User: What is the target, and where does the binder sit on it?

Model: It is a GCN5-related N-acetyltransferase from Aliicoccus persicus, possibly just one domain of the protein. The site includes a glycine-rich loop, neighboring strands and helices bearing exposed aromatic side chains. Structures and binding outcomes here are all computed, with nothing measured.

User: These are the starting sequences.

Target: MDIITANTDELYEQCLDIRFKVFVDEQKVPKNEEVDQFEKECTHFLVKIDDEYVGTARFRAKSENTVKVERVAVHSAYRGRGIGFKLMEHMHEVAKINGYTYAVLGAQVHAVKFYESLGYEIDSDIFLDAGIEHYMMKKSL

Minibinder: DDDLDDFFRRRYSDEFRDFLRDFLRDEFGLGDDDDEAYDAAREAMLSVFEDERNFEGGDGDEEAFRELLRRAVSFLLPR

Co-folded model of the target and the binder:
């Protein structure tokens, strides 16, 4: 499998296609909340397997030393193969090479203990995203 | 993990408990001795199952259980 940067309009549209299937169709995120103000400032990634785009993620600078990892989505037929985890590792490596020392993500409340077991810690009060309760969680890179 | 075992006893055979561990290992790159991470992942998956009323499967139906896991695990990844 190959992880590539989505640096053309056509590749970016592939990222959105996967995000709409996963977040809008499956997770019921309102369509007008999935595309936001950060699309152009993010670096977007795609996972390619056998000429198919099957996973996507994005990150952006949250501060001078911190990136935010967002929109990690894997096509349903390709789940269980570690693709989401490999996307997150890739983004952490890119961020570390570029001098960032922390990564943050928004974790749904039911996933907090899982991310704590991976070395994250809660970094905010509870907040709503697309109607679902979350915590911001931070990890040293 | 009594809650997860109770969930599977009611809907699936005990053999699917080991299958769940293999699925989580492959999906999240967990080591054989990462019991804390496996327990936390199982608890998170159980919470997703409790929130999704349409999760169904027959006893011994491995394909239906795989689809259930694929659906549920997407809720663990950050949006």
């Amino acid at each position: 499998m190959d992880i590539i940067t989505a640096n053309t309009d056509e590749l970016y549209e592939q990222c959105l296609d996967i995000r709409f299937k996963v977040f809008v169709d499956e997770q019921k995120v309102p369509k007008n909340e999935e595309v936001d103000q950060f699309e152009k400032e993010c670096t977007h990634f795609l996972v390619k397997i056998d000429d198919e785009y099957v996973g996507t993620a994005r990150f952006r600078a949250k501060s001078e030393n911190t990136v935010k990892v967002e929109r990690v989505a894997v096509h349903s037929a390709y789940r269980g193969r570690g693709i989401g985890f490999k996307l997150m590792e890739h983004m952490h490596e890119v961020a570390k090479i570029n001098g960032y020392t922390y990564a943050v993500l928004g974790a749904q409340v039911h996933a907090v203990k899982f991310y704590e077991s991976l070395g994250y810690e809660i970094d905010s009060d509870i907040f709503l995203d697309a109607g679902i309760e979350h915590y911001m969680m931070k990890k040293s890179l | 993990d009594d809650d997860l075992d109770d969930f599977f006893r009611r809907r699936y055979s005990d053999e699917f408990r080991d299958f769940l561990r293999d699925f989580l290992r492959d999906e999240f790159g967990l080591g054989d001795d990462d019991d804390e991470a496996y327990d936390a992942a199982r608890e998170a998956m159980l919470s997703v199952f409790e929130d999704e009323r349409n999760f169904e499967g027959g006893d011994g139906d491995e394909e239906a259980f795989r689809e259930l896991l694929r659906r549920a695990v997407s809720f663990l990844l950050p949006r």

How do they meet?

Model: The binder's second helix lies against the target's Gly80 to Gly82, and its third covers the target's His110, Lys113 and Phe114. Its fourth touches the target's Gln27 and Arg79, then leads into a tail that reaches the target's Val72, Glu34 and Asp129. Every mutation is in the binder and is made on the running best, initially this starting design.

User: What does F28A/F75N do?

Model: Predicted affinity falls. In the second helix, Ala28 still touches the target's Phe114 and adds Phe85. In the fourth, Phe75 rested on the target's Gln27, which Asn75 only grazes, and binder Ser74 loses its hydrogen bond to that glutamine. Removing two rings probably costs buried surface, though their shares cannot be separated.

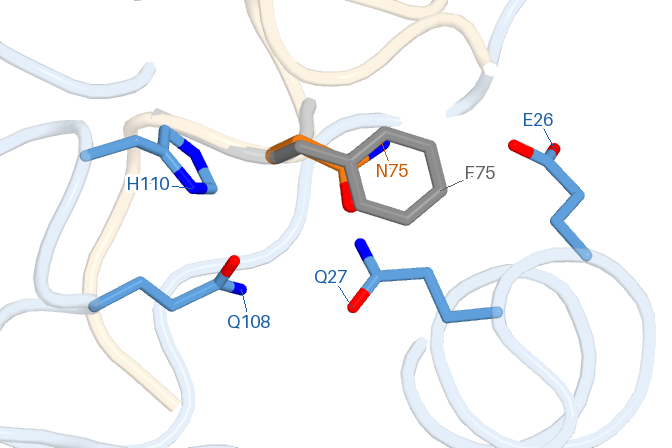
F75N near the target's Gln27, Gln108 and His110, with the old side chain gray, the new one orange and target residues blue. Throughout, dashed lines are the polar contacts of just the one model drawn; only those that persist from model to model count as bonds in the text.

User: And D26A/F65L?

Model: This design is predicted to bind more tightly and becomes the running best. Position 26 keeps its backbone hydrogen bond to the target's Gly82, while position 65, in the fourth helix, has no lasting target contact either way. The contacts do not explain the gain, though shedding a charge beside the target's loop might help.

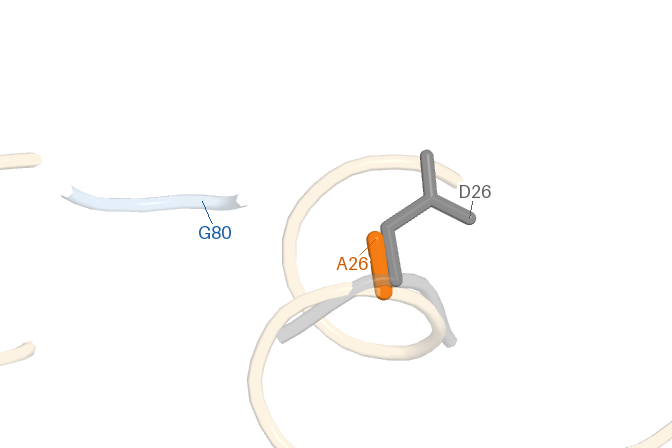
D26A beside the target's Gly80.

User: What about L76M/L77Y, where the fourth helix meets the tail?

Model: Predicted affinity rises, and both mutations carry forward. Met76 keeps the backbone hydrogen bond to the target's Tyr115, and its flexible side chain adds packing on Phe114. Tyr77 retains leucine's contacts with the target's Val72 and Gly84, reaches Phe85 and Met88, and hydrogen-bonds to the Phe85 backbone. Either added reach could account for the gain.

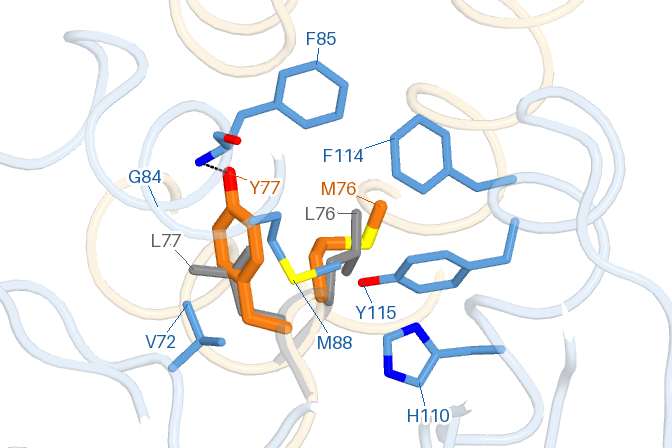
L76M and L77Y among the target's Val72, Phe85, Met88, Phe114 and Tyr115.

User: How does A26L/F28L/A41M/R70N fare?

Model: It is predicted to bind much more weakly. Asn70 adds hydrogen bonds to the target's Ser76 and Arg79, and Leu26 bonds through its backbone to Gly82. However, Leu28 loses the target's Phe85, and Met41 loses the contact alanine made with Phe114. Binder Val73 and Tyr77 also shed contacts, suggesting poorer packing that the new bonds cannot offset.

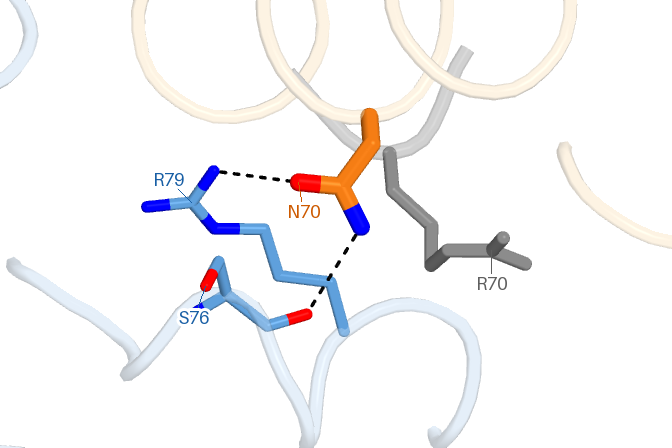
R70N by the target's Ser76 and Arg79.

User: What happens with A44F/S74A?

Model: Predicted affinity is about the same, so the running best stays. In the third helix, Phe44 lies on the target's His110 as alanine did, while binder Val48 loses that contact. Ala74 gives up serine's hydrogen bonds to the target's Gln27. The effects may be small, or may cancel.

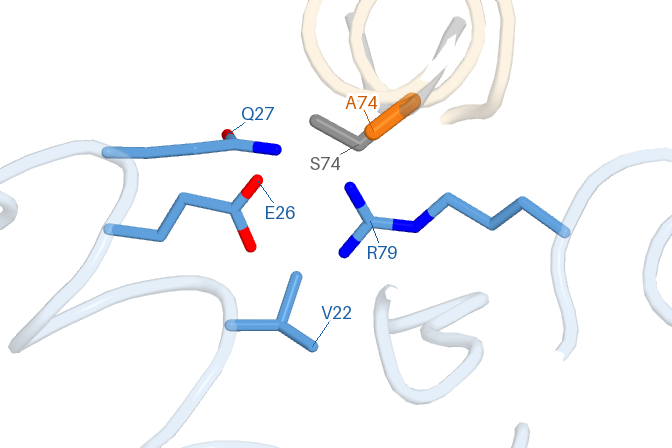
S74A near the target's Gln27 and Arg79.

User: And A37D/R70E/Y77L/P78L?

Model: Predicted affinity falls sharply, and the binder cannot be placed reliably. Before, Ala37 brushed the target's Phe114, Arg70 bonded to its Arg79, and Tyr77 and Pro78 both lay on its Val72. Proline's ring may hold the tail in shape for backbone bonding, but the two new acids could also be responsible.

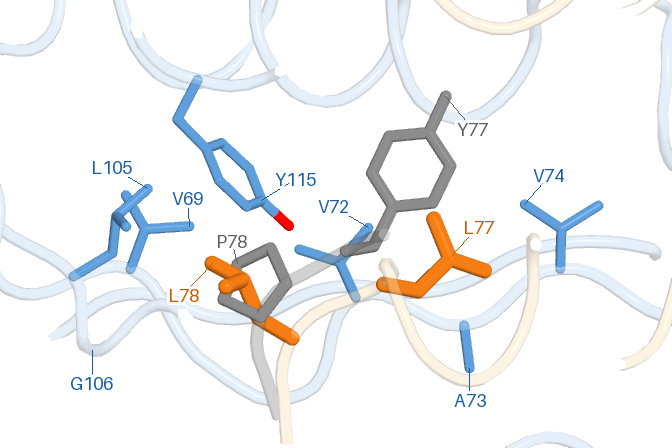
P78L and Y77L near the target's Val72, Leu105 and Tyr115.

User: What comes of F23Y/A37G?

Model: The design is predicted to bind more weakly. Tyr23 keeps the ring's packing on the target's Arg79 and Gly80 and adds a hydrogen bond to the Gly80 backbone. Gly37, like alanine, hardly meets the target, while binder Tyr77 loses packing on the target's Phe85. Glycine may loosen the third helix, so the hydroxyl need not be at fault.

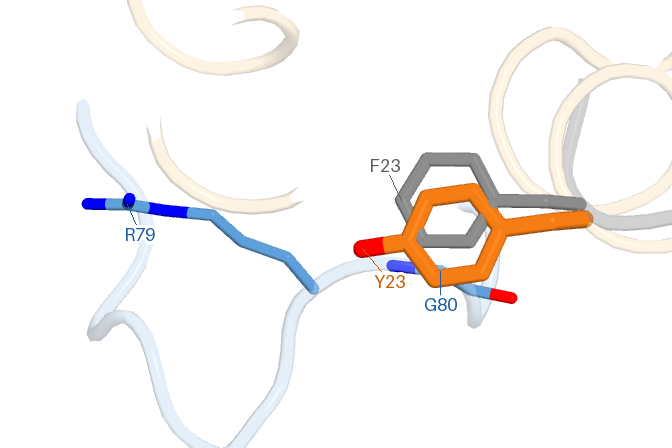
F23Y against the target's Arg79 and Gly80.

User: How about F23W/R70W?

Model: Predicted affinity falls. Trp23 touches the same target residues as phenylalanine, and Trp70 keeps its backbone bond while adding packing on the target's Ser76 and Arg79. Binder Tyr77 again slips off the target's Phe85. Two bulky rings may shift the fit, but the contacts give no clear cause.

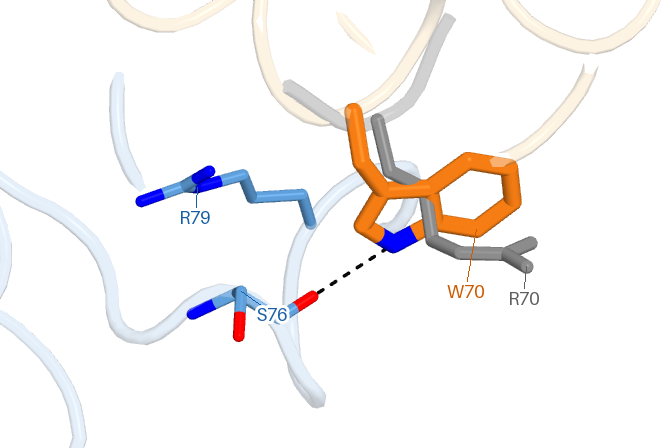
R70W next to the target's Ser76 and Arg79.

User: What does Y38L/A44F/F75L/Y77Q do?

Model: It is predicted to bind more tightly, making it the running best. Phe44 extends from the target's His110 to Ala111. Leu75 stays on the target's Gln27, and its backbone bond moves from His110 to Gln108. Gln77 keeps only the target's Val72, and position 38 has no steady target contact before or after. Better seating of the helices could outweigh the lost tyrosine contacts, but no mutation is isolated.

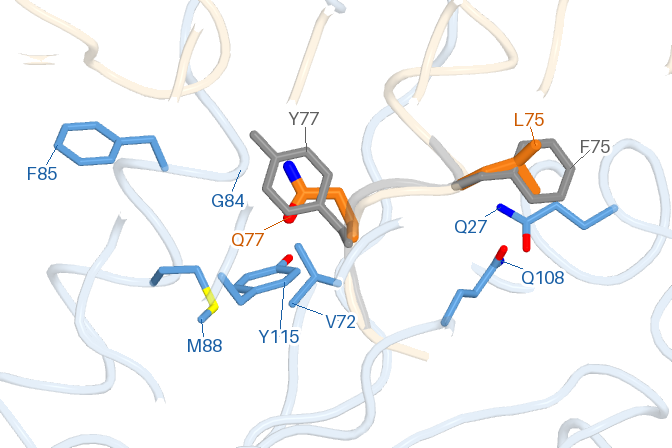
Y77Q and F75L with the target's Gln27, Val72, Phe85 and Gln108.

User: And R70K/Q77Y?

Model: Predicted affinity hardly changes, and the running best stands. Lys70 preserves the backbone bond to the target's Arg79. Tyr77 recovers the target's Gly84, Phe85 and Met88, yet those extra contacts bring no evident benefit here.

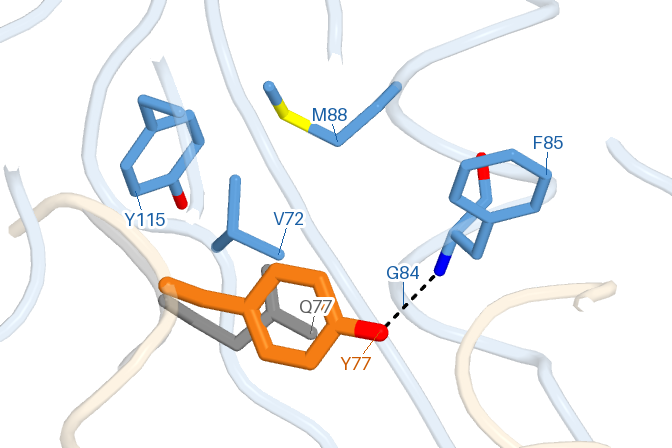
Q77Y near the target's Val72, Gly84, Phe85 and Met88.

User: What about D35E/R70K?

Model: Predicted affinity holds level, so neither is kept. Position 35, in the third helix, stays clear of the target, and Lys70 bonds to the target's Arg79 as arginine does. Both swaps conserve charge. Lysine's apparent neutrality suggests that tyrosine and glutamine are also roughly equivalent at binder position 77.

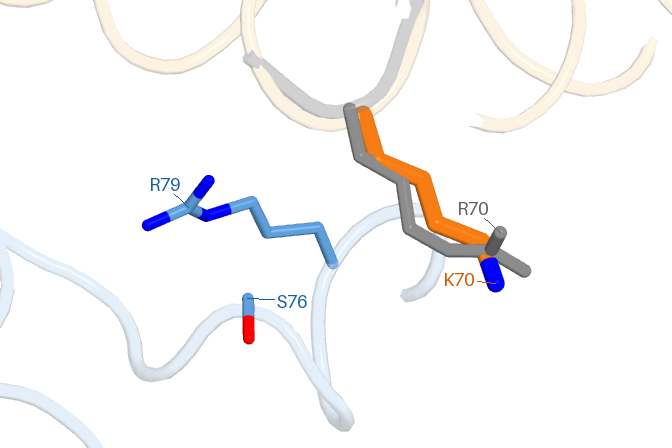
R70K beside the target's Ser76 and Arg79.

User: How does F28I/G29M/L75R/Q77K turn out?

Model: It is predicted to bind far more weakly, with no dependable placement. Previously Phe28 touched the target's Phe114, Gly29 skimmed Phe85, Leu75 lay on Gln27 and Gln77 on Val72. Burying two positive charges could be costly, as could replacing a flexible loop glycine.

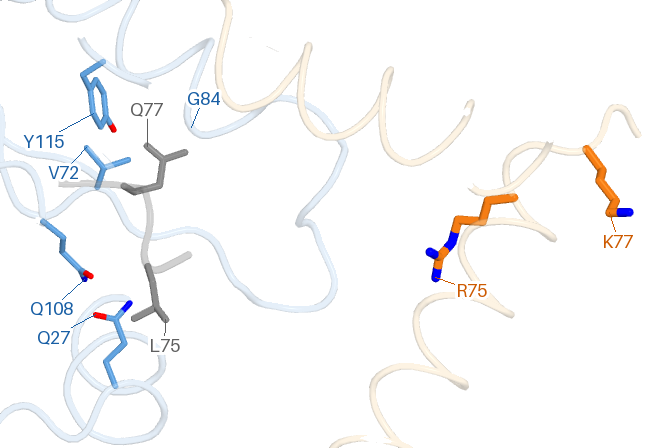
Q77K and L75R, laid onto the earlier design's pose, near the target's Gln27, Val72 and Gln108.

User: And D3E/A40G?

Model: Predicted affinity drops steeply. Position 3, in the first helix, makes no steady target contact with either acid. Ala40 sat against the target's Lys113 and Phe114, which Gly40 scarcely reaches, and binder Ala26 and Val73 lose contacts too. The glycine is the likelier cause, since it removes a packing methyl group and favors helices less.

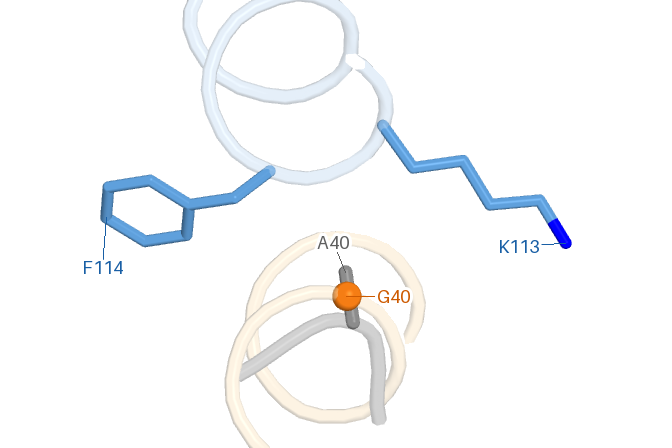
A40G facing the target's Lys113 and Phe114.

User: What does F23D/A26S/E36S/F44L give?

Model: Much weaker predicted binding, and an uncertain pose. Phe23 had covered the target's Arg79 and Gly80, Ala26 bonded to Gly82, Glu36 grazed Ser117, and Phe44 covered His110 and Ala111. Aspartate cannot supply a ring's broad nonpolar face, a plausible cause among several.

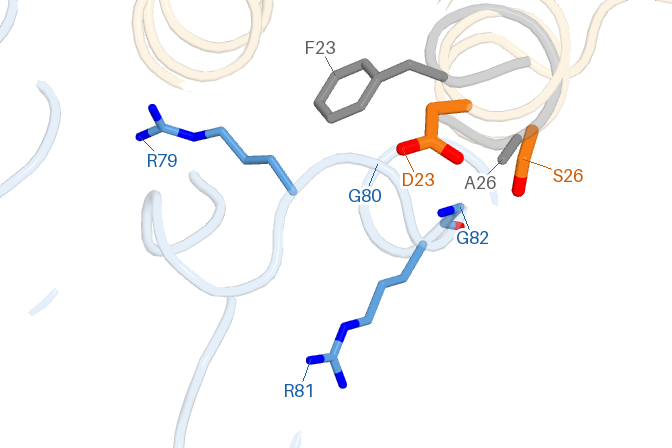
A26S and F23D along the target's Arg79 to Gly82.

User: What about R70L/M76V?

Model: Predicted affinity falls a long way, and no reliable complex emerges. Arg70 had bonded through its backbone to the target's Arg79, while Met76 reached Phe114 and bonded to Tyr115. Short, branched valine may fit poorly at this helix end, or position 70 may miss its long, charged side chain.

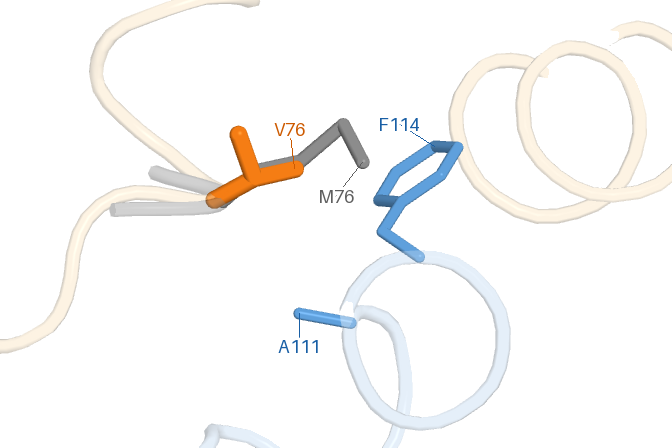
M76V near the target's Ala111 and Phe114.

User: And E27L/F44Y/S74K/P78F?

Model: This design is predicted to bind far more weakly, with its position unresolved. Glu27 had hydrogen-bonded to the backbone of the target's Gly80, Arg81 and Gly82, which leucine's side chain cannot do. Phe44 on the target's His110, Ser74 on Gln27 and Pro78 on Val72 and Leu105 also give way to larger residues, so crowding may contribute.

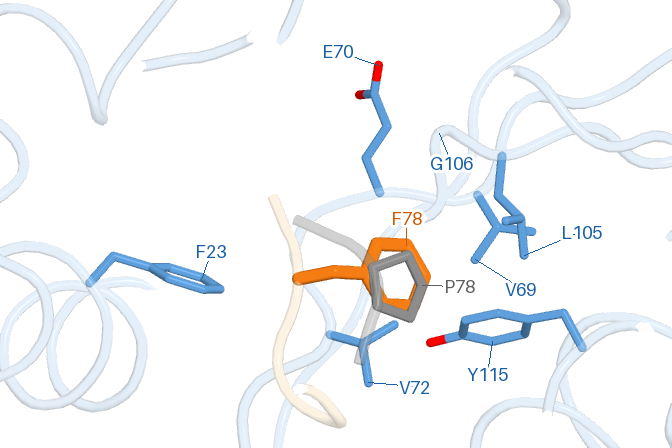
P78F among the target's Val72, Leu105 and Tyr115.

User: How does F44L/R70M do?

Model: Predicted affinity falls heavily. Leu44 loses the target's His110 and Ala111, and Met70 trades its backbone bond to the target's Arg79 for packing. Binder Ala41 and Val73 also lose contacts. Since alanine served at position 44 earlier, size alone seems not to explain this, and both helices may have shifted.

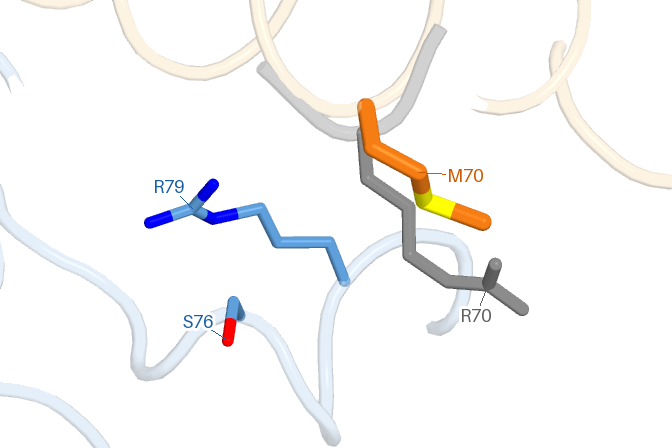
R70M by the target's Ser76 and Arg79.

User: What happens with E27T/Q77L/P78I/R79W?

Model: It is predicted to bind much more weakly and has no trustworthy pose. Binder Arg79 had formed salt bridges with the target's Glu34 and Asp129, which neutral tryptophan cannot replace. Threonine is probably too short for Glu27's bonds to the target's glycine-rich loop, and positions 77 and 78, both on the target's Val72, change as well. No single cause can be picked out.

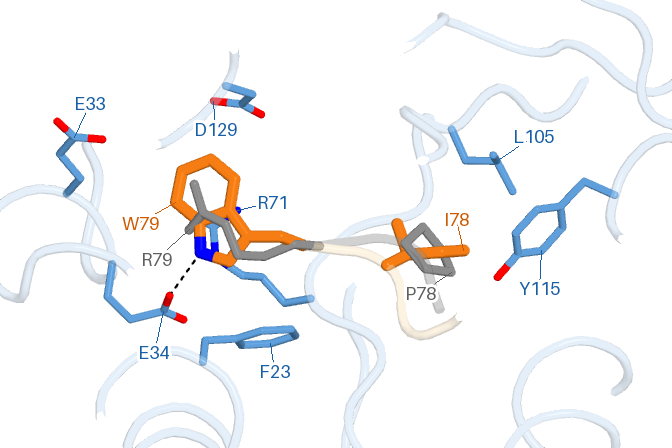
R79W and P78I near the target's Glu34, Arg71, Leu105 and Asp129.

User: Which design is best overall?

Model: The one carrying D26A/Y38L/A44F/F65L/F75L/L76M/L77Q. It is predicted to bind much more tightly than the start, with a confidently modelled interface.

Its sequence: DDDLDDFFRRRYSDEFRDFLRDFLRAEFGLGDDDDEALDAAREFMLSVFEDERNFEGGDGDEEALRELLRRAVSLMQPR

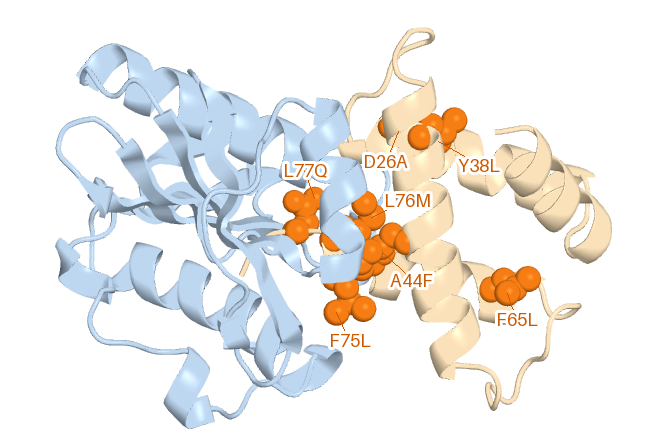
The whole final complex, with the target pale blue, the binder pale orange and side chains that differ from the start as orange spheres.

User: So what does this target want from a binder?

Model: The predictions favor an acidic side chain at binder position 27, bonding to the backbone of the target's Gly80 to Gly82, with phenylalanine at 23 and alanine at 26 alongside. In the tail they favor Pro78 against the target's Val72 and Leu105, and Arg79 pairing with its Glu34 and Asp129. These preferences are inferred from contacts and grouped mutations.

Around the target's Phe114, they favor the binder's Phe28, small alanines at 40 and 41, and flexible Met76. Binder Phe44 suits the target's His110, and Leu75 its Gln27. Binder position 70 accepts arginine or lysine, and 77 accepts glutamine or tyrosine.

The predictions disfavor designs that put glycine in the third helix, replace binder Pro78, remove the charge at binder positions 27, 70 or 79, or add positive charges at 75 and 77. Extra bulk or hydrogen bonds do not by themselves ensure tighter predicted binding.